Client: The target is a DUF4274 domain-containing protein from Bacteroidota: MEEKEIEKIAVNKIIEFAKTQPGKVWHQMMMDWNWDNYMSFIHWLIENPNTDKATILMIYWKSNPGTDFSGKTLLEENYSKGYYSQQLFAFDPENDEGDDWTAYVSVESKKRIPPMMFQKFPGENVPYPEKFIEGMPENLFAEIENLYD

The starting minibinder is: GYILEVLSKRRDRILNYVLMHRNPKSSLPLIVFIVDRAYKKSGGKVSLEDVAEDLKDFADDLLEAAEEKGYLEKQMKKVRALVEEIYKYADEI

Structure prediction before any mutation:
Amino acid sequence: MEEKEIEKIAVNKIIEFAKTQPGKVWHQMMMDWNWDNYMSFIHWLIENPNTDKATILMIYWKSNPGTDFSGKTLLEENYSKGYYSQQLFAFDPENDEGDDWTAYVSVESKKRIPPMMFQKFPGENVPYPEKFIEGMPENLFAEIENLYD
Amino acid sequence: GYILEVLSKRRDRILNYVLMHRNPKSSLPLIVFIVDRAYKKSGGKVSLEDVAEDLKDFADDLLEAAEEKGYLEKQMKKVRALVEEIYKYADEI
Repeated sequence: MEEKEIEKIAVNKIIEFAKTQPGKVWHQMMMDWNWDNYMSFIHWLIENPNTDKATILMIYWKSNPGTDFSGKTLLEENYSKGYYSQQLFAFDPENDEGDDWTAYVSVESKKRIPPMMFQKFPGENVPYPEKFIEGMPENLFAEIENLYD
Repeated sequence: GYILEVLSKRRDRILNYVLMHRNPKSSLPLIVFIVDRAYKKSGGKVSLEDVAEDLKDFADDLLEAAEEKGYLEKQMKKVRALVEEIYKYADEI
């Protein structure tokens, strides 16, 4: 089986898992996500109106908005028009447990980032997920790794 | 050796993963998974001494690669923390 086909199967498994989980788990998946992996799942979250605003903001800053990352324009458009109605989780892009995700973006590039994306959200402090590997439960991760054998 | 070869195929993926965590220790389970799986596949042809040595060599390679990339000090602290965890793991096996 070609690697492109395996990746499609893997993404489908990740999406099917996410569909069985509450939005808090989606946020936890992004807390532990490897940003080299499965961009189609990130797109699924951006396209989903039920994704929490804090999770979307985390995606935005962890994807490095100084670049033209895939889905950036759609995310900004959706965010600005109120597409994501839920806002339950806390997130501060300038202080995420001591990380400042905005520090990866040059001063010049920040001028082109919509001011609304610098918002800080109050809410539930979602705990870091346990027994996750690269943003997914250990058993799902193992199942996906077996596809590449 | 063999374990180092398997880990090295994922070096850049592991580097990116550790940088995006709030806690660098959260990257160790990925490394443990890779090592355990490769060790079992070796069918006893790789000793635990070889695994431990390869883990330490991989940790050194991670640090060297990160230094070459010129990461921010905050990022380098995360890489150094993961390197320390890998050494501890290698000493325990």

Consultant: All structures and outcomes here are computed predictions, with no lab measurement behind them.

Client: Would the R22K, R37L variant hurt the binder's grip?

Consultant: Yes, predicted binding weakens greatly. The binder's loop residue R22 forms a salt bridge with target E97, and R37, in helix 2, forms one with target D149. Leucine cannot pair charges, but the variant has no reliable placement, so the cause is uncertain.

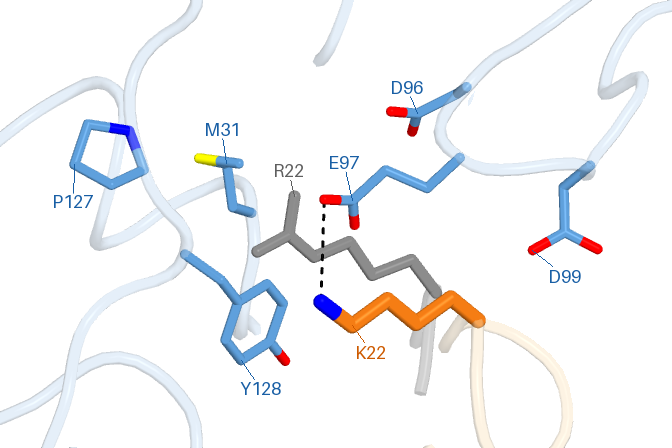
R22K near target E97 and Y128, with the old side chain gray, the new one orange and target residues blue. Dashes in these pictures mark polar contacts in a single prediction; the description keeps to bonds found in a majority of the models.

Client: Is R13E with K74R a downgrade from the current lead?

Consultant: Yes, a large predicted downgrade. In helix 1, binder R13 pairs with target E134, so glutamate there probably brings repulsion. In helix 4, R74 loses the lysine's hydrogen bond to target G98.

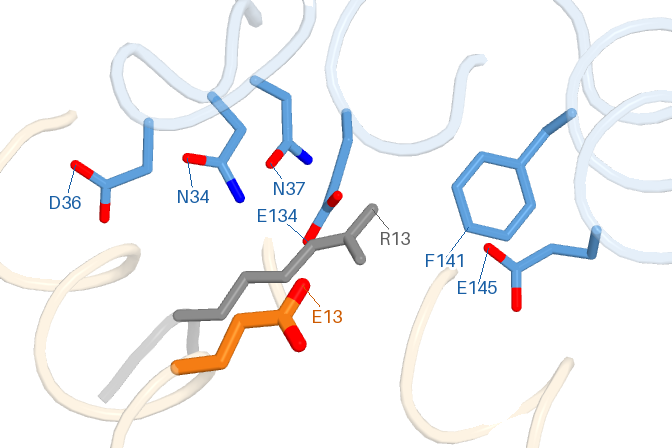
R13E near target N34, N37 and E134.

Client: Say whether R37N with K78E raises binding.

Consultant: It doesn't; predicted binding falls sharply. Binder R37 and helix 4's K78 pair with target D149 and D99, respectively. Neither replacement keeps a lasting contact, suggesting that these acids favor long, positive partners.

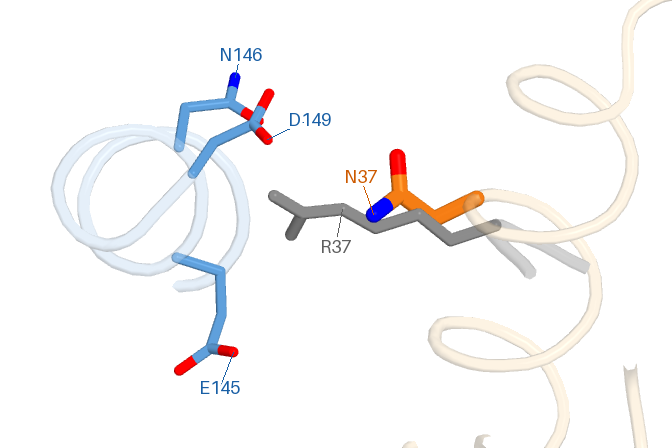
R37N near target E145, N146 and D149.

Client: What is your best estimate for R13V with R22W?

Consultant: Much weaker binding, by this estimate. Both replacements remove arginines that pair with target acids, which may matter, but no dependable complex emerges to show how.

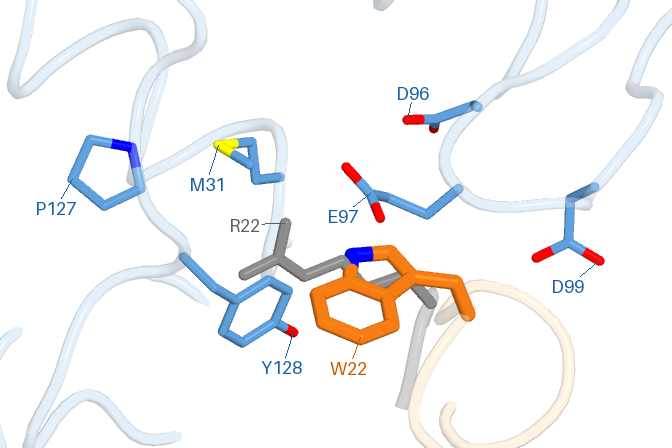
R22W near target E97, D99 and Y128.

Client: Does M20A with F33W weaken binding?

Consultant: No, it is predicted to strengthen it, making this the current lead. In helix 1, A20 keeps the backbone hydrogen bond to target K62 but loses methionine's packing against target W35, K62 and W101. In helix 2, binder W33 covers the same target I133, F141, A142 and E145 as phenylalanine. Its larger ring may fit better, though neither replacement is isolated.

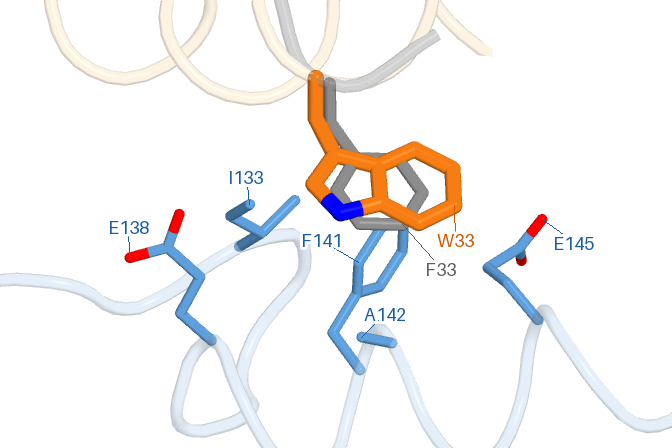
F33W near target I133, F141, A142 and E145.

Client: Explain briefly how V18A with A20M changes binding.

Consultant: It erodes predicted binding. Binder position 18, in helix 1, makes no lasting target contact either way. The restored methionine reaches target W35 but lacks the backbone bond to K62, and binder R13 and Y17 each lose a hydrogen bond while other bonds form. The helix may sit differently.

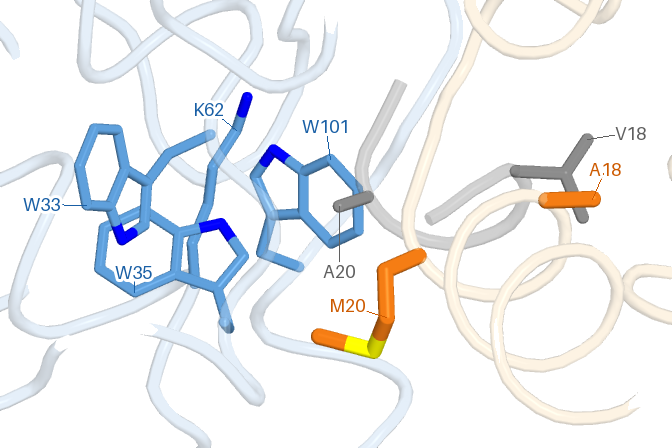
A20M and V18A, with target W35, K62 and W101.

Client: Would S26A with Q75I hurt the grip?

Consultant: Yes, modelled binding weakens. A26 in helix 2 and I75 in helix 4 still rest against target Y128 and Y104, respectively. However, the binder's loop residue H21 loses contact with target D32 and Y128, so the cost may be indirect.

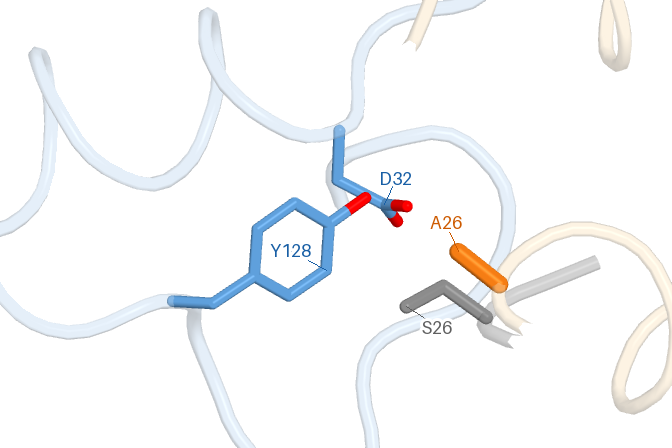
S26A near target D32 and Y128.

Client: Should R10Q, R13Y and L19F together count as a downgrade?

Consultant: Yes, a severe one in the predictions. All lie in helix 1. In the current lead, R10 pairs with target E145, R13 pairs with E134 and E145, and L19 only grazes W101. Losing two positive charges beside those acids is a plausible cause, but the variant's position is unresolved.

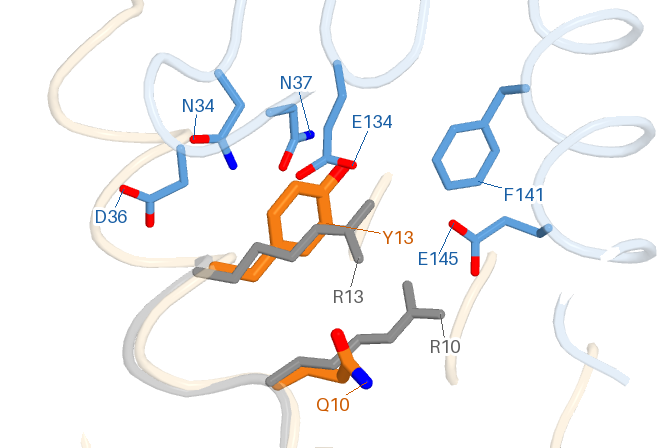
R13Y and R10Q, with the variant laid onto the earlier design's pose near target E134 and E145.

Client: Does Y17K with S26L raise binding?

Consultant: It doesn't; computed binding drops steeply. Binder Y17, in helix 1, lies against target D32, W33, N34 and E134, hydrogen-bonding to D32 and E134's backbone. Lysine gains a salt bridge to D32 but covers less surface, so charge seems a poor substitute for the ring. L26 still meets target Y128, while binder contacts with target K62 and Y104 disappear.

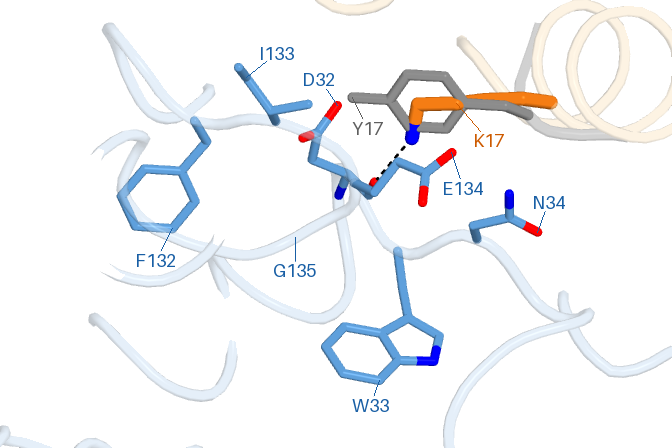
Y17K near target D32, W33, N34 and E134.

Client: What do you estimate for R13Y with L19W?

Consultant: It weakens binding greatly, by this estimate, and leaves no trustworthy placement. Binder R10 stays this time, but R13's salt bridges are again removed. That points toward R13, although a bulky ring at binder position 19 could also be responsible.

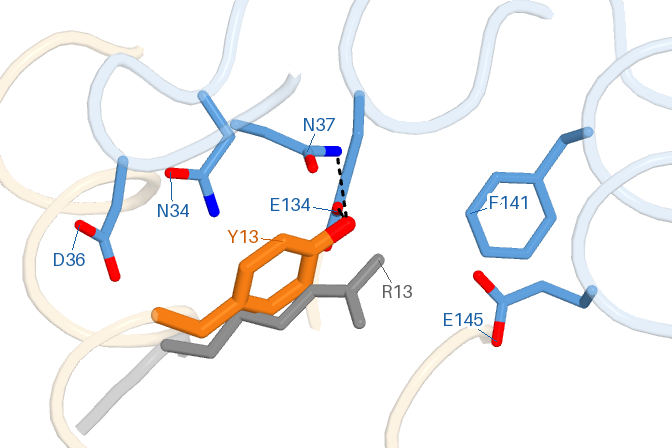
R13Y near target N34, E134 and E145.

Client: Does P29E with L72I weaken binding?

Consultant: No, predicted binding strengthens, and this becomes the current lead. Binder position 29, in helix 2, goes from brushing target I133 to brushing F132, and loop residue I72 meets target Y104 as leucine does. Binder S26 gains hydrogen bonds to target D32 and Y128, while R22 trades target E97 for G98. Removing proline may let the helix settle, but the direct contacts explain little.

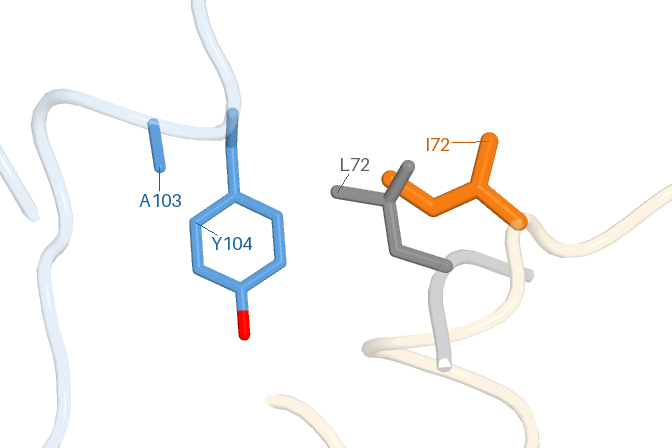
L72I near target A103 and Y104.

Client: How does A20I with R22K change binding?

Consultant: It badly erodes predicted binding. Binder I20 touches target W35 but loses the backbone bond to K62. Binder K22 only skims target E97, G98 and D99, losing arginine's hydrogen bond to G98. Positive charge alone may not suffice in this loop.

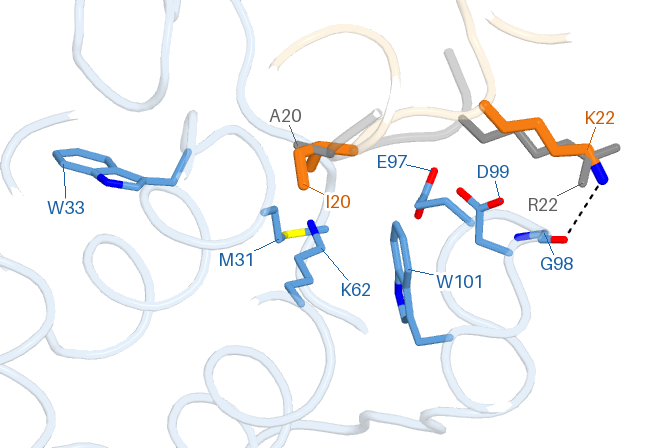
A20I and R22K, with target K62, E97, G98, D99 and W101.

Client: Would W33F with R37S hurt the grip?

Consultant: Yes, the modelled grip is far weaker. The smaller ring at binder position 33 keeps target I133, F141 and A142 but loses E138 and E145. Serine gives up R37's hydrogen bond to target N146 and salt bridge to D149, probably being too short and uncharged.

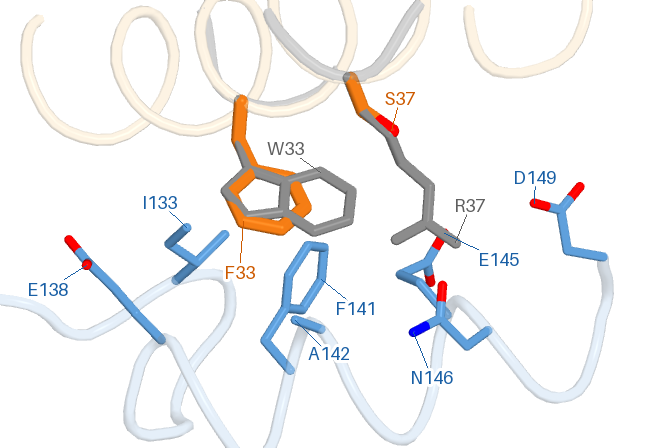
W33F and R37S, with target I133, F141, E145, N146 and D149.

Client: Is V18A, A20M and H21S together a downgrade?

Consultant: No, a predicted upgrade, and now the current lead. Binder A18 stays off the target, while M20 nestles against target W35, K62 and W101 with the backbone bond intact. Binder S21 touches target D32 more lightly than histidine, and neighboring R22 regains target E97 and bonds to Y128. The smaller serine may let the loop settle. Still, the earlier V18A, A20M variant also lacks P29E and L72I, so H21S cannot take sole credit.

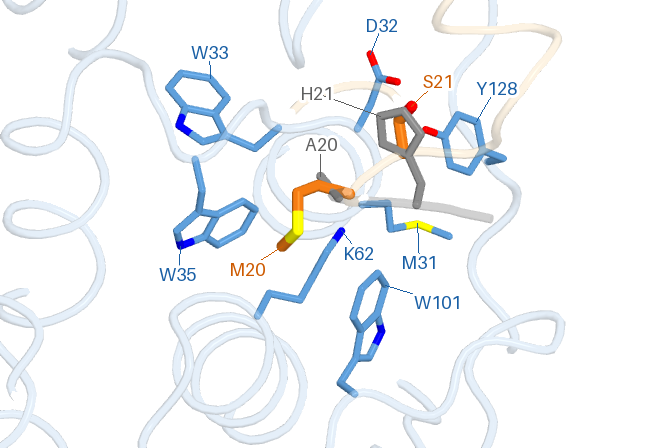
A20M and H21S, with target D32, W35, K62, W101 and Y128.

Client: Say whether M20Q with L30E raises binding.

Consultant: It doesn't; expected binding is far lower. Binder Q20 hydrogen-bonds to target W35 but loses K62 and W101. In helix 2, binder L30 lies against target I133, E134 and F141. Glutamate loses F141 and brings negative charge beside E134, probably a poor match for this partly greasy patch.

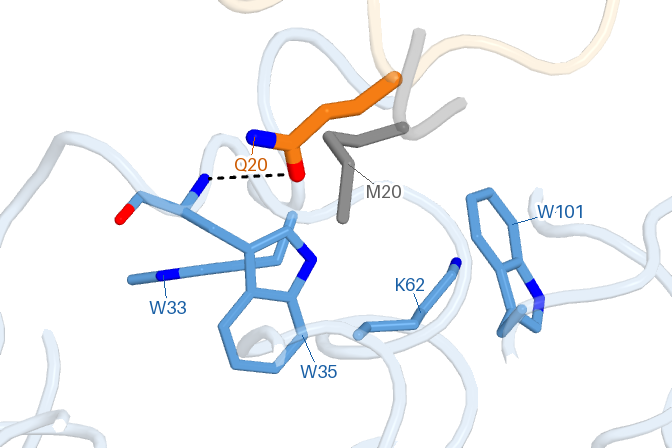
M20Q near target W35, K62 and W101.

Client: Which design comes out best?

Consultant: The current lead, predicted to bind far better than the start, with a confidently modelled interface. Its net replacements are V18A, H21S, P29E, F33W and L72I: GYILEVLSKRRDRILNYALMSRNPKSSLELIVWIVDRAYKKSGGKVSLEDVAEDLKDFADDLLEAAEEKGYIEKQMKKVRALVEEIYKYADEI

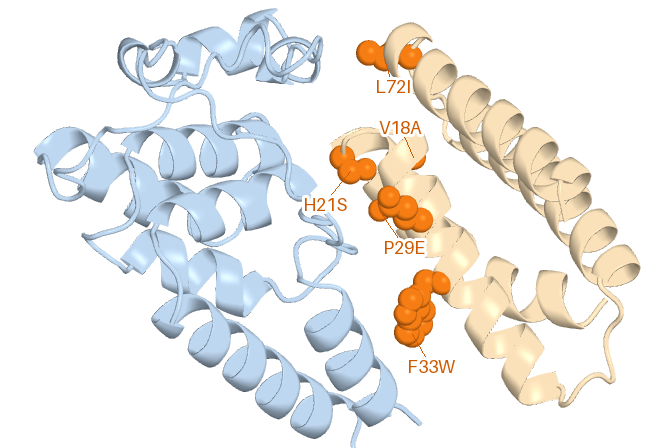
The final complex, with the target pale blue, the binder pale orange and side chains that differ from the start as orange spheres.

Client: What does this target want from a binder?

Consultant: The predictions favor long, positive side chains facing its acids: binder R10 and R13 at target E145 and E134, R22 at E97, R37 and K41 at D149, and K78 at D99.

They also favor close packing: binder Y17 across target D32, N34 and E134, L30 and W33 over I133 and F141, and I72 and Q75 against Y104. Binder N16 and S26 add hydrogen bonds to target N34 and D32. At binder position 20, both methionine and alanine appear in improved variants, each keeping the backbone bond to target K62.

The predictions argue against acids near target E134, removing Y17's ring, and replacing R13, R22 or R37, even with lysine at 22. Since every variant combines replacements, these preferences remain inferences.